The most distinctive feature of this site is a phenylalanine on one of the target's strands, with an arginine and several greasy residues close by. The target is superoxide reductase, a bacterial enzyme that converts superoxide to hydrogen peroxide; the sequence here may be one domain of it. The binder is a 91-residue minibinder. All structures and binding outcomes on this page come from a structure prediction model, not from experiments.

Target sequence: MPDRRTFLKSSFAAAAAALMGTGSAEAADSSLLGSVVYTAEHPGKWTQKEGSHAPVITVEGNTVKVQTNHPMTEKHFVVRHTLVLADGVVQGSRTFNAGDPEAVSTYELPEGYTGVVIATSFCNLHDLWLTETRI

Starting binder sequence: SSSSSSSSSKSKLSAKVLRAILKNALEDFQEFFEEHVENSSNSSSSSSSSSSSSPSSSGRLSAETIEEFRKQFEEFKRKVREVFFREGGEG

Predicted starting complex, target first:
């Protein structure tokens, strides 16, 4: 029987390879929202879960706060936030534990940054969500 | 100010940004499993590790919870593959 870790690595490689080779930008964008990644505007099969899964972005000065209004229990918790800037650069991430009191993280922007700011949030049951804002 | 010649009807994410987000999420999901799988002895079926089993102190995540996330992760990987390989038809 293949080890659980070996199985995860082979399917990971196949998915990663898919992300590296494809070129059609706009078609991929429209196919992804509401089917692979979810937003408040495109909740797909997760209708009515937007309020508890789409991360909320608050910008105060040069600081960005990301909050997912979601329970934090052993069975259902937000696993990680990530902040992504306009050129696809991951600005930072925060990994949560199930016992953490809330799913909130903060980040500092590069000096003078303007443009798109994207927060992602995933829990252990309801897929990957993102929210976009502009500064 | 009230320069209103633009309509705010759509927001667009570039494919580069979306791919970066998805790649990072794949890595994050994988890290989750590496940190929460009970068997740290990940050598392929080497000795059945007889070292101290410390069952519930390190994760507090049940095997049931981990398995449910595993199903979500496999579904995510499959959806990424199906969307992007379908489009990669140009030779």
């Amino acid at each position: 029987m293949p080890d659980r870790r070996t199985f995860l690595k082979s399917s990971f490689a196949a998915a990663a390879a898919a992300l590296m080779g494809t070129g059609s930008a706009e078609a991929a964008d429209s196919s992804l929202l509401g089917s692979v990644v979810y937003t408040a505007e495109h909740p797909g099969k997760w209708t009515q879960k937007e309020g508890s899964h789409a991360p909320v972005i608050t910008v105060e000065g040069n600081t960005v706060k990301v909050q997912t209004n979601h329970p934090m229990t052993e069975k259902h918790f937000v696993v990680r936030h990530t902040l992504v800037l306009a050129d696809g650069v991951v600005q930072g991430s925060r990994t949560f534990n199930a016992g953490d009191p809330e799913a909130v993280s903060t980040y500092e922007l590069p000096e003078g940054y303007t443009g798109v700011v994207i927060a992602t949030s995933f829990c252990n049951l309801h897929d990957l969500w993102l929210t976009e804002t502009r500064i | 100010s009230s320069s209103s010649s633009s309509s705010s009807s759509k927001s667009k994410l570039s494919a580069k940004v979306l791919r970066a987000i998805l790649k990072n999420a794949l890595e994050d999901f994988q890290e989750f499993f590496e940190e929460h799988v009970e068997n740290s002895s990940n050598s392929s079926s080497s000795s059945s590790s007889s070292s101290s089993s410390s069952p519930s102190s390190s994760g507090r995540l049940s095997a049931e919870t981990i398995e449910e996330f595993r199903k979500q992760f496999e579904e995510f990987k499959r959806k990424v593959r199906e969307v992007f390989f379908r489009e990669g038809g140009e030779g």

The phenylalanine is target F122, and the arginine is target R80. In the starting design, two binder helices cover the site. From helix 2, D28 and F29 touch F122, D28 and E31 form salt bridges with R80, and F32 sits against F77 and V79. From helix 3, F69 also reaches F122, and F76 rests on V36 and L128. Other binder residues touch the first part of the target chain, including F7, F12 and L19.

Each design below is compared with the reference, meaning the best design so far. The starting design is the first reference.

## Design 1: F85W

With F85W, the binder appears to bind the target just as tightly in the prediction, so the reference stays as it is. F85 is on helix 3 and rests on target A18, and W85 does the same. Elsewhere, binder E87 comes near target E26, a like charge, and F33 loses its contact with L8. Alanine is small, so a larger ring probably has little extra surface to gain here.

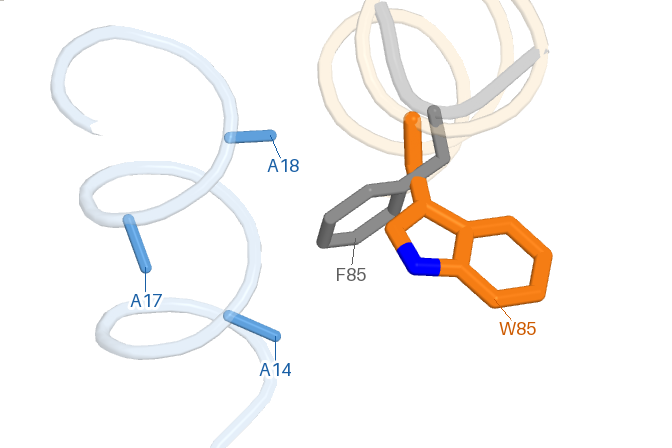
Close-up of F85W near target residues A14, A17 and A18, with the old side chain in gray, the new one in orange and the target in blue. Only one of the repeated predictions is pictured each time, with dashes for its possible hydrogen bonds; some don't hold up in repeat predictions, and the text doesn't count them.

## Design 2: E74D

According to the structural model, E74D leaves binding to the target unaffected, and the reference is kept. Binder E74, on helix 3, lies against target F7. The shorter D74 has no lasting contact with the target, and nearby F69 also loses F122. Since the predicted outcome holds anyway, the contact with F7 probably contributes little.

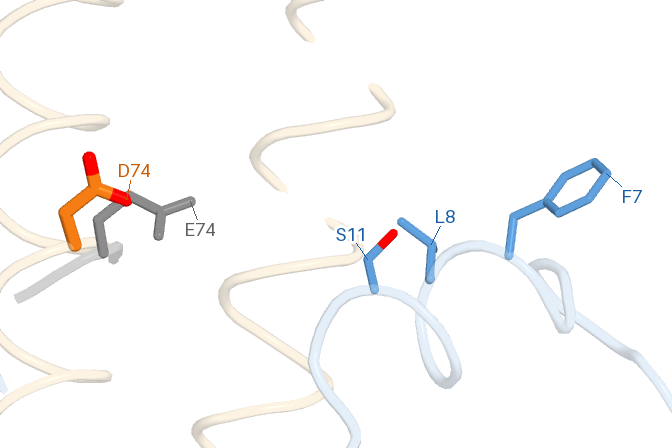
Close-up of E74D on the binder, with target residues F7, L8 and S11.

## Design 3: L18N, Q30E, N42T, F84S

In terms of binding the target, the combination of L18N, Q30E, N42T and F84S presumably makes the binder inferior to the reference, which stays unchanged. On helix 2, L18 touches D29 and L32, while N18 keeps only L32. E30 loses F12, and T42 loses a marginal contact with R5. On helix 3, F84 covers A18, L19, T22 and L32, but S84 only grazes A15 and L19. The pose also shifts, and L13 and A25 lose contacts with L130 and L128. Polar side chains at 18 and 84 probably suit this greasy surface poorly, though the four mutations can't be separated.

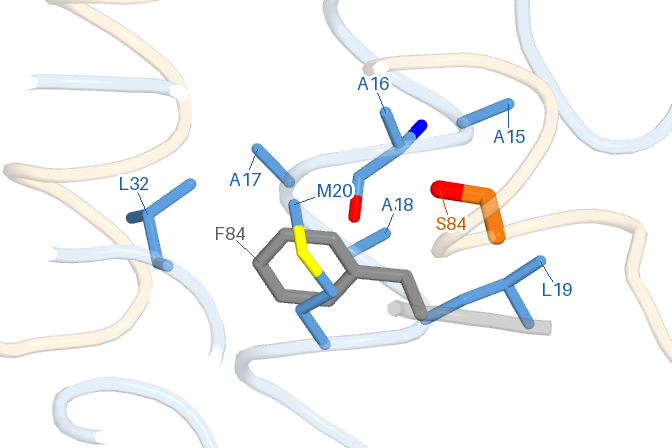
Close-up of F84S, with target residues A15 to L19, M20 and L32.

## Design 4: A15V

Here's the takeaway for A15V: predicted binding holds steady, and the reference carries on without it. Position 15 is on helix 2, where both the alanine and the valine sit against target A25. No other contact changes. The mutation adds a little nonpolar bulk but reaches no new target residue, which probably explains the flat result.

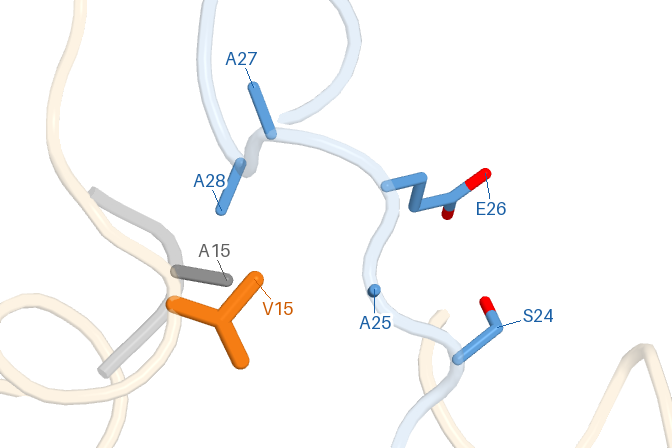
Close-up of A15V, with target residues S24 to A28.

## Design 5: E34Q

With E34Q, the binder appears to bind the target just as tightly in the model, and the reference does not change. The mutation removes a negative charge from helix 2, but neither E34 nor Q34 has a steady contact with the target. Elsewhere, R70 moves away from the like charge of R4, and Q72 loses one of its hydrogen bonds, to the backbone of H126. A charge that touches nothing probably matters little here.

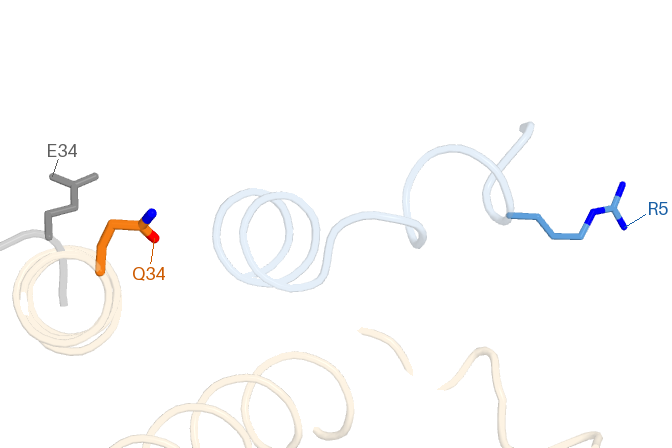
Close-up of E34Q, with target residue R5.

## Design 6: F29Y

According to the structural model, F29Y leaves binding to the target unaffected, so F29 stays in the reference. This helix 2 position lies against F122, and Y29 keeps that contact. Around it, F69 picks up V79, while F33 loses L8 and Q72 loses its contact with L125 and its hydrogen bond to the backbone of H126. Tyrosine is still a large aromatic residue, so it can probably stand in for phenylalanine against F122.

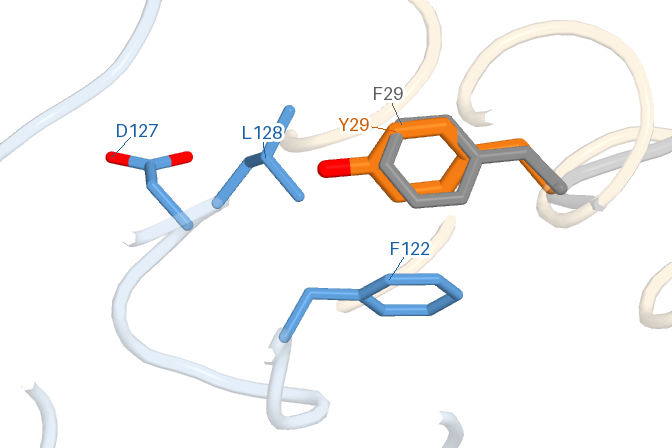
Close-up of F29Y, with target residues F122, D127 and L128.

## Design 7: Q30N

In terms of binding the target, Q30N presumably makes the binder on par with the reference, which is kept. Both Q30 and the shorter N30 touch F12 from helix 2. Other contacts do change: E31 loses its salt bridge with R80, and F33 loses L8. The salt bridge between D28 and R80 remains, and this probably softens the loss of the second one.

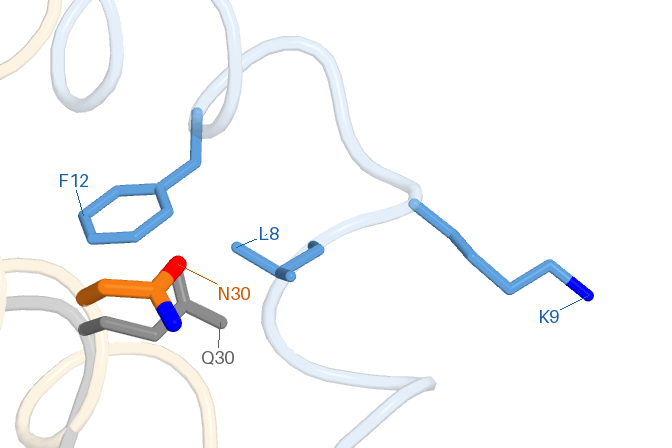
Close-up of Q30N, with target residues L8, K9 and F12.

## Design 8: R19K, N42R, R70Q, Q72N

Here's the takeaway for R19K, N42R, R70Q and Q72N together: predicted binding holds steady, and none of them enters the reference. On helix 2, R19 hydrogen-bonds to the backbone of T22, and K19 does the same with G21. R42 loses the slight contact N42 has with R5. On helix 3, Q70 no longer places a positive charge near R4. Q72 touches L125 and hydrogen-bonds to the backbone of L125, H126 and D127, whereas N72 bonds only to the backbone of N124. Because four mutations arrive together, gains and losses could be cancelling out.

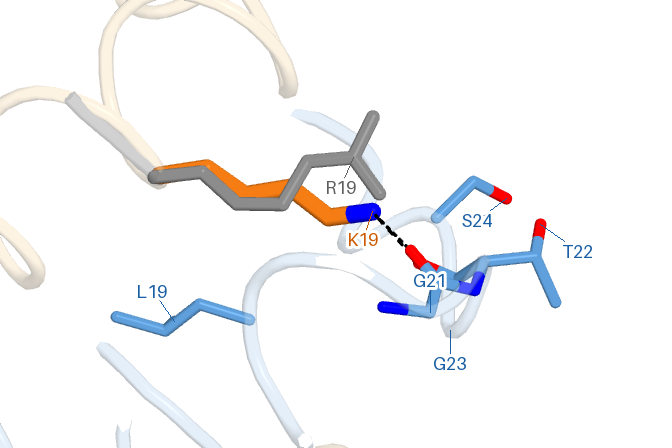
Close-up of R19K, with target residues L19 and G21 to S24.

## Design 9: S9I, F32V, F76W, V83A

With S9I, F32V, F76W and V83A, the binder appears to bind the target more tightly in the prediction. All four mutations are carried forward in the new reference. On helix 3, F76 sits against V36 and L128. W76 keeps both, adds D127 and hydrogen-bonds to the backbone of V36. On helix 2, F32 touches F77 and V79, while V32 rests on R80. A83 has only a slight contact with L32 and V36, where V83 sits firmly on L32, and position 9 touches nothing in either version. The pose shifts too: F29 gains R80 and L128, and I21 loses T120. Tryptophan is large and can also hydrogen-bond, so W76 is a plausible contributor, but this design doesn't isolate it.

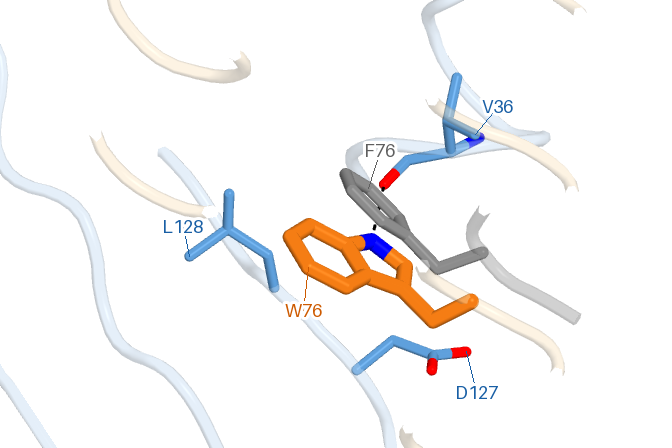
Close-up of F76W, with target residues V36, D127 and L128.

## Design 10: S8A

According to the structural model, S8A leaves binding to the target unaffected, and the reference stays put. Position 8 is on helix 1, and neither the serine nor the alanine has a steady contact with the target. The pose shifts slightly away from two contacts, as L22 loses L32 and W76 loses V36. The contacts don't show why these losses go without a predicted cost.

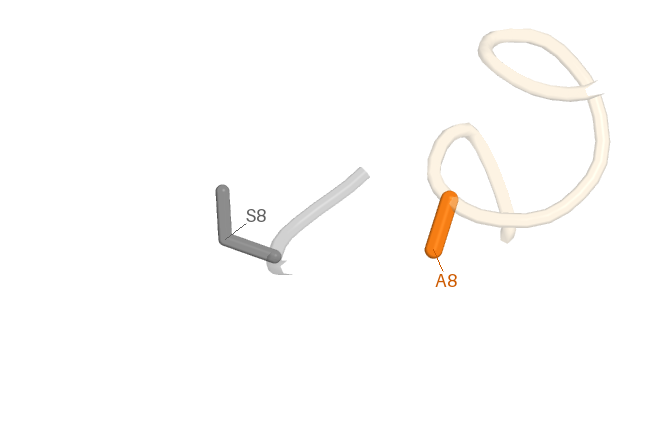
Close-up of S8A with the old binder laid onto the new pose, and no target residue near enough to be drawn.

## Design 11: L13F, N24A, A25G, F73Y

In terms of binding the target, L13F, N24A, A25G and F73Y together presumably make the binder inferior to the reference, which doesn't change. In the loop before helix 2, L13 touches I118, L130 and E132, and F13 keeps all but E132. On helix 2, A24 trades a faint contact with V90 for T82, and G25 is as close to L128 as A25 is, which is not very. On helix 3, F73 sits against F122, but Y73 turns up against F12 instead. The pose moves, and L22 loses L32. Losing an aromatic partner for F122 is a likely part of the problem, though the mutations are not separated.

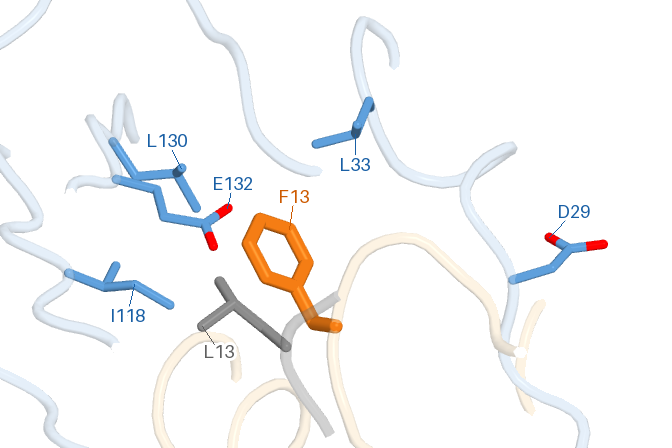
Close-up of L13F, with target residues D29, L33, I118, L130 and E132.

## Design 12: H36T, R60Y, L61R, E75D

Here's the takeaway for H36T, R60Y, L61R and E75D: predicted binding deteriorates, and the reference is kept. On helix 2, H36 rests on F77, but T36 only grazes it. In the loop before helix 3, Y60 loses a faint contact with target E74. L61 touches target E74 and F77, while R61 keeps only E74. Binder position 75 has no steady contact either way. The pose shifts, and W76 loses V36. Both residues that sit on F77 become smaller or charged, which probably weakens the cover over that ring.

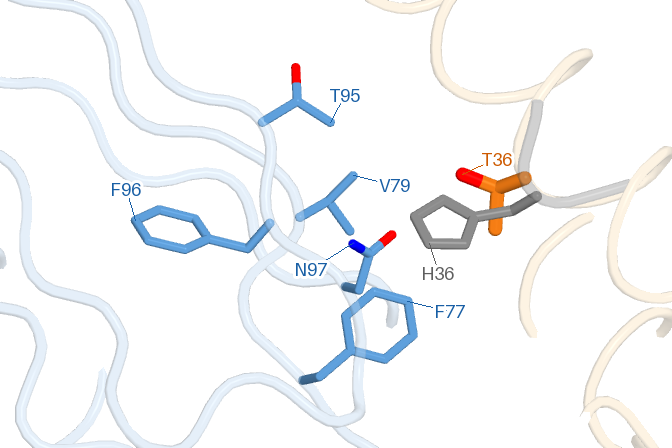
Close-up of H36T, with target residues F77, V79 and T95 to N97.

## Design 13: F29V

With F29V, the binder appears to bind the target more tightly in the model, and V29 joins the reference. F29 touches R80, F122 and L128 from helix 2, and V29 keeps only F122. The neighbors take up new contacts: A25 reaches L128, V32 reaches V79, and W76 reaches F122. There are losses as well, with V32 leaving R80, H36 leaving F77, and L61 leaving target E74. This is a single mutation, so the predicted gain belongs to it. The smaller valine probably makes room for its neighbors.

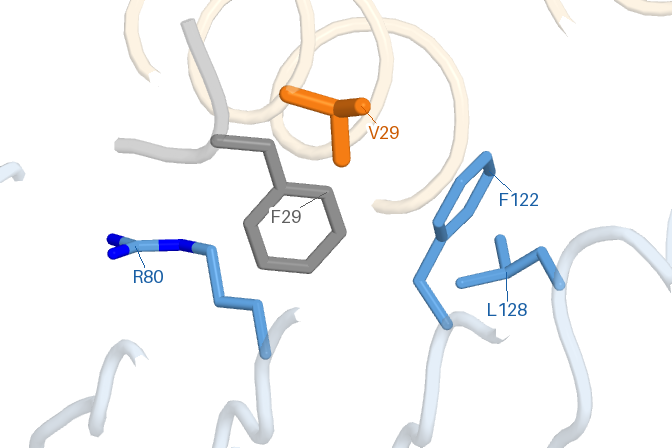
Close-up of F29V, with target residues R80, F122 and L128.

## Design 14: A20L, D28M, V29E, F73E

According to the structural model, A20L, D28M, V29E and F73E together greatly decrease binding to the target, and the reference stays as it is. All but F73E are on helix 2. L20 gains G88, which A20 does not touch. D28 has a salt bridge with R80, while M28 touches R80 and V90 without one. E29 still lies against F122 as V29 does, but E73 loses F122 altogether. The design gives up a charge partner for R80 and places charge around a greasy ring, a likely reason for the large predicted drop. How much each mutation contributes is unknown.

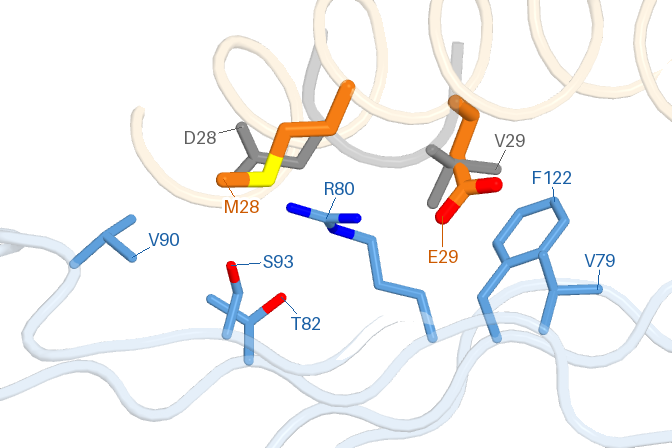
Close-up of D28M and V29E with the old binder laid onto the new pose, with target residues V79, R80, T82, V90, S93 and F122.

## Design 15: V17T, V29W, S58Y, Q72F

In terms of binding the target, V17T, V29W, S58Y and Q72F together presumably make the binder far inferior to the reference, which is unchanged. T17 keeps the same faint contacts as V17, with D87, G88 and I118. V29 touches F122, and W29 adds L128. Y58 loses a slight contact with N97. On helix 3, Q72 touches L125, and F72 spreads over F122, N124, L125 and D127. However, the pose shifts, F73 loses F122, W76 loses its hydrogen bond to the backbone of V36, and A25 loses L128. The two large rings probably crowd out neighbors that already fit, although the design can't say which ring matters more.

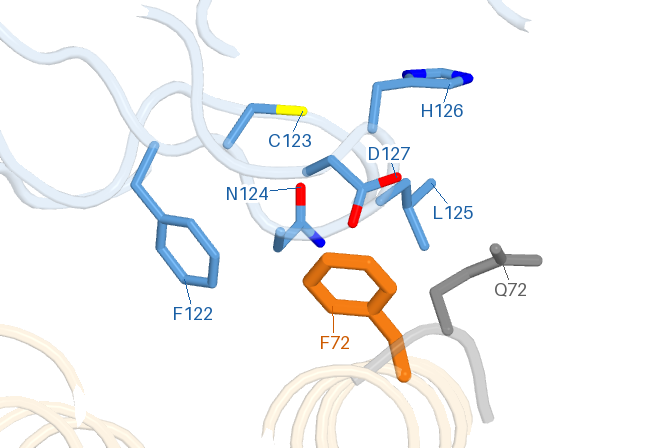
Close-up of Q72F, with target residues F122 to D127.

## Design 16: R19L, A20I, L22M, N24L

Here's the takeaway for R19L, A20I, L22M and N24L: predicted binding holds steady, and the reference keeps its own residues. All four are on helix 2. Binder R19 grazes L32, while binder L19 sits against target L19. Position 20 has no steady contact in either version. L22 touches L32 and V36, and M22 keeps both and adds V37. Position 24 stays only faintly in touch with V90. These are mostly exchanges among nonpolar residues, so a similar fit is plausible, even with the few added contacts.

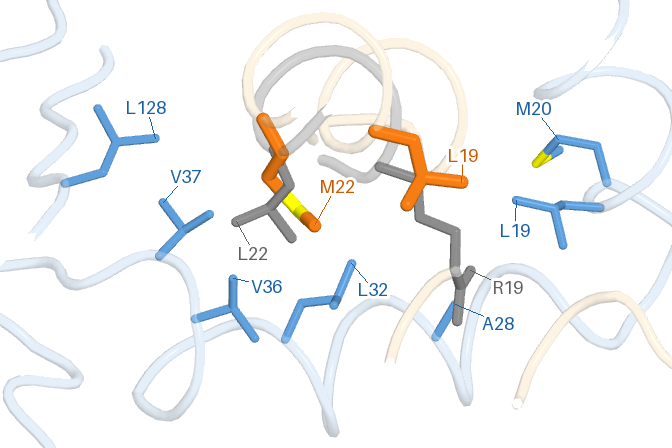
Close-up of R19L and L22M, with target residues L19, M20, A28, L32, V36, V37 and L128.

## Design 17: L13Y, V17Y, A25Y, E87S

With L13Y, V17Y, A25Y and E87S, the binder appears to bind the target less tightly in the prediction, and the reference remains. L13 touches L130 and E132, and Y13 adds L33 and I118. V17 has faint contacts, while Y17 sits against G88 and I118 and hydrogen-bonds to the backbone of L85. A25 touches L128, and Y25 adds F122. S87 loses a slight contact with A28. Despite these gains, the pose shifts, L18 loses L33, and V32 loses both V79 and T95. Three bulky rings at once probably disturb the fit more than their own contacts repay.

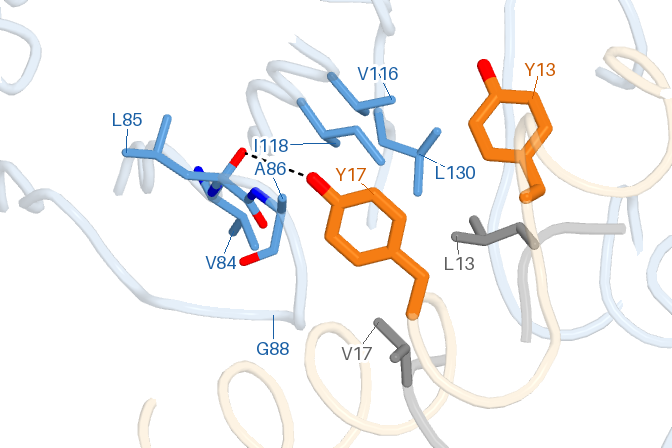
Close-up of L13Y and V17Y, with target residues V84, L85, A86, G88, V116, I118 and L130.

## Design 18: K16R, V32A, H36E, T65F

According to the structural model, K16R, V32A, H36E and T65F together greatly decrease binding to the target, and the reference is kept. In the reference, V32 on helix 2 touches V79 and T95, and H36 grazes F77. On helix 3, T65 hydrogen-bonds to target E74 and also touches K75. K16 has no steady contact. The model no longer places this binder reliably, so the new contacts can't be read. F65 can't form the side-chain hydrogen bond that T65 makes, and A32 is smaller than V32, so both are possible contributors.

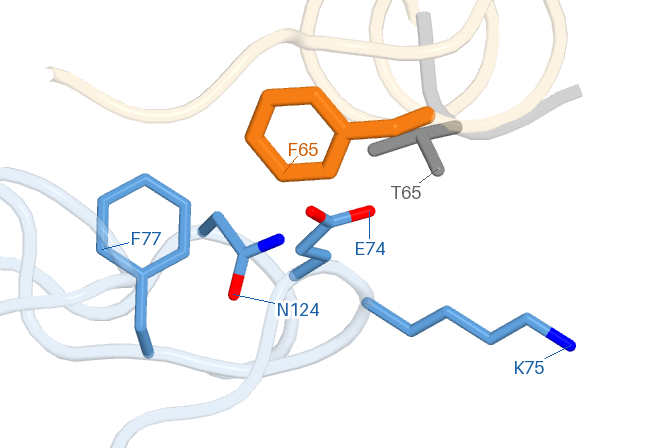
Close-up of T65F, with target residues E74, K75, F77 and N124.

## Design 19: S5A

In terms of binding the target, S5A presumably makes the binder on par with the reference, which stays unchanged. Position 5 is on helix 1 and has no steady contact with the target as serine or as alanine. The only listed difference is that V17 gains D87. A small change this far from the target would be expected to matter little.

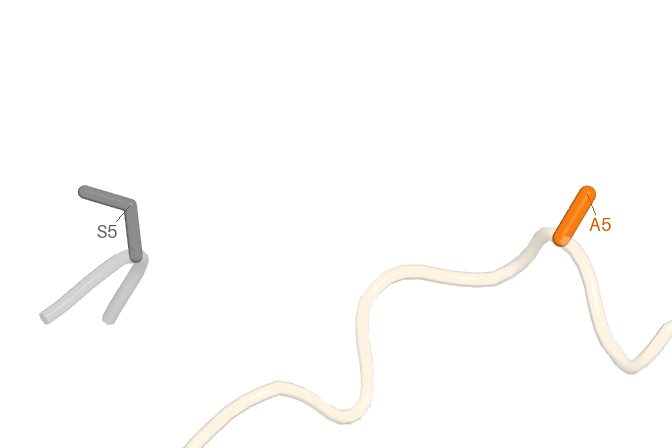
Close-up of S5A with the old binder laid onto the new pose, and no target residue near enough to be drawn.

## The best design

The best design overall is the reference from F29V. It carries S9I, F29V, F32V, F76W and V83A, and it is predicted to bind far better than the starting design.

Best binder sequence: SSSSSSSSIKSKLSAKVLRAILKNALEDVQEVFEEHVENSSNSSSSSSSSSSSSPSSSGRLSAETIEEFRKQFEEWKRKVREAFFREGGEG

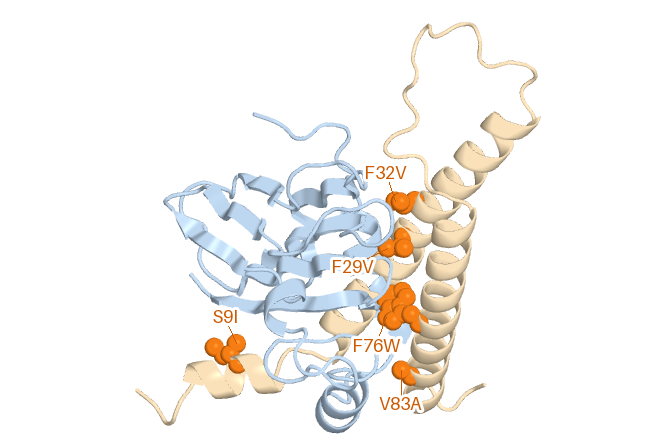
The whole final complex, with the target in pale blue, the binder in pale orange and the side chains that differ from the start as orange spheres.

## What this target wants from a binder

The predictions favor a compact, greasy core around F122. Binder V29, F73 and W76 all touch this ring in the final model. Position 29 favors valine: it is predicted to beat phenylalanine on its own, while tyrosine only matches phenylalanine. Glutamate and tryptophan there appear only in groups that do far worse. Position 73 seems to want phenylalanine, since both groups that change it lose its contact with F122 and are predicted to do worse. Tryptophan at 76 also reaches D127 and L128 and hydrogen-bonds to the backbone of V36, but it arrives with three other mutations, so its own share is unproven.

R80 favors a negative partner, and D28 provides it. Replacing D28 is part of a far worse group, while losing the second salt bridge, from E31, has no visible predicted cost. At the edge of the site, T65 and S62 hydrogen-bond to target E74, and L61 covers F77. The groups that change T65 or L61 both do worse, so a small polar residue at 65 and a greasy one at 61 are the safer choices. V32, against V79 and T95, is best left as a medium-sized nonpolar residue.

Along helix 2 and the loop before it, L13, L18, L22 and A25 meet L130, L32, L33, V36 and L128. Modest nonpolar side chains suit this stretch. L22M is tolerated within its group, but the groups with larger rings at 13 and 25, or asparagine at 18, are predicted to do worse.

The main things to avoid are charge near F122, several bulky rings added at once, and counting contacts as if each one helped. Changes at positions 5, 8 and 34, which don't touch the target, make no predicted difference. Contacts with the first dozen or so target residues also come and go without a clear predicted cost.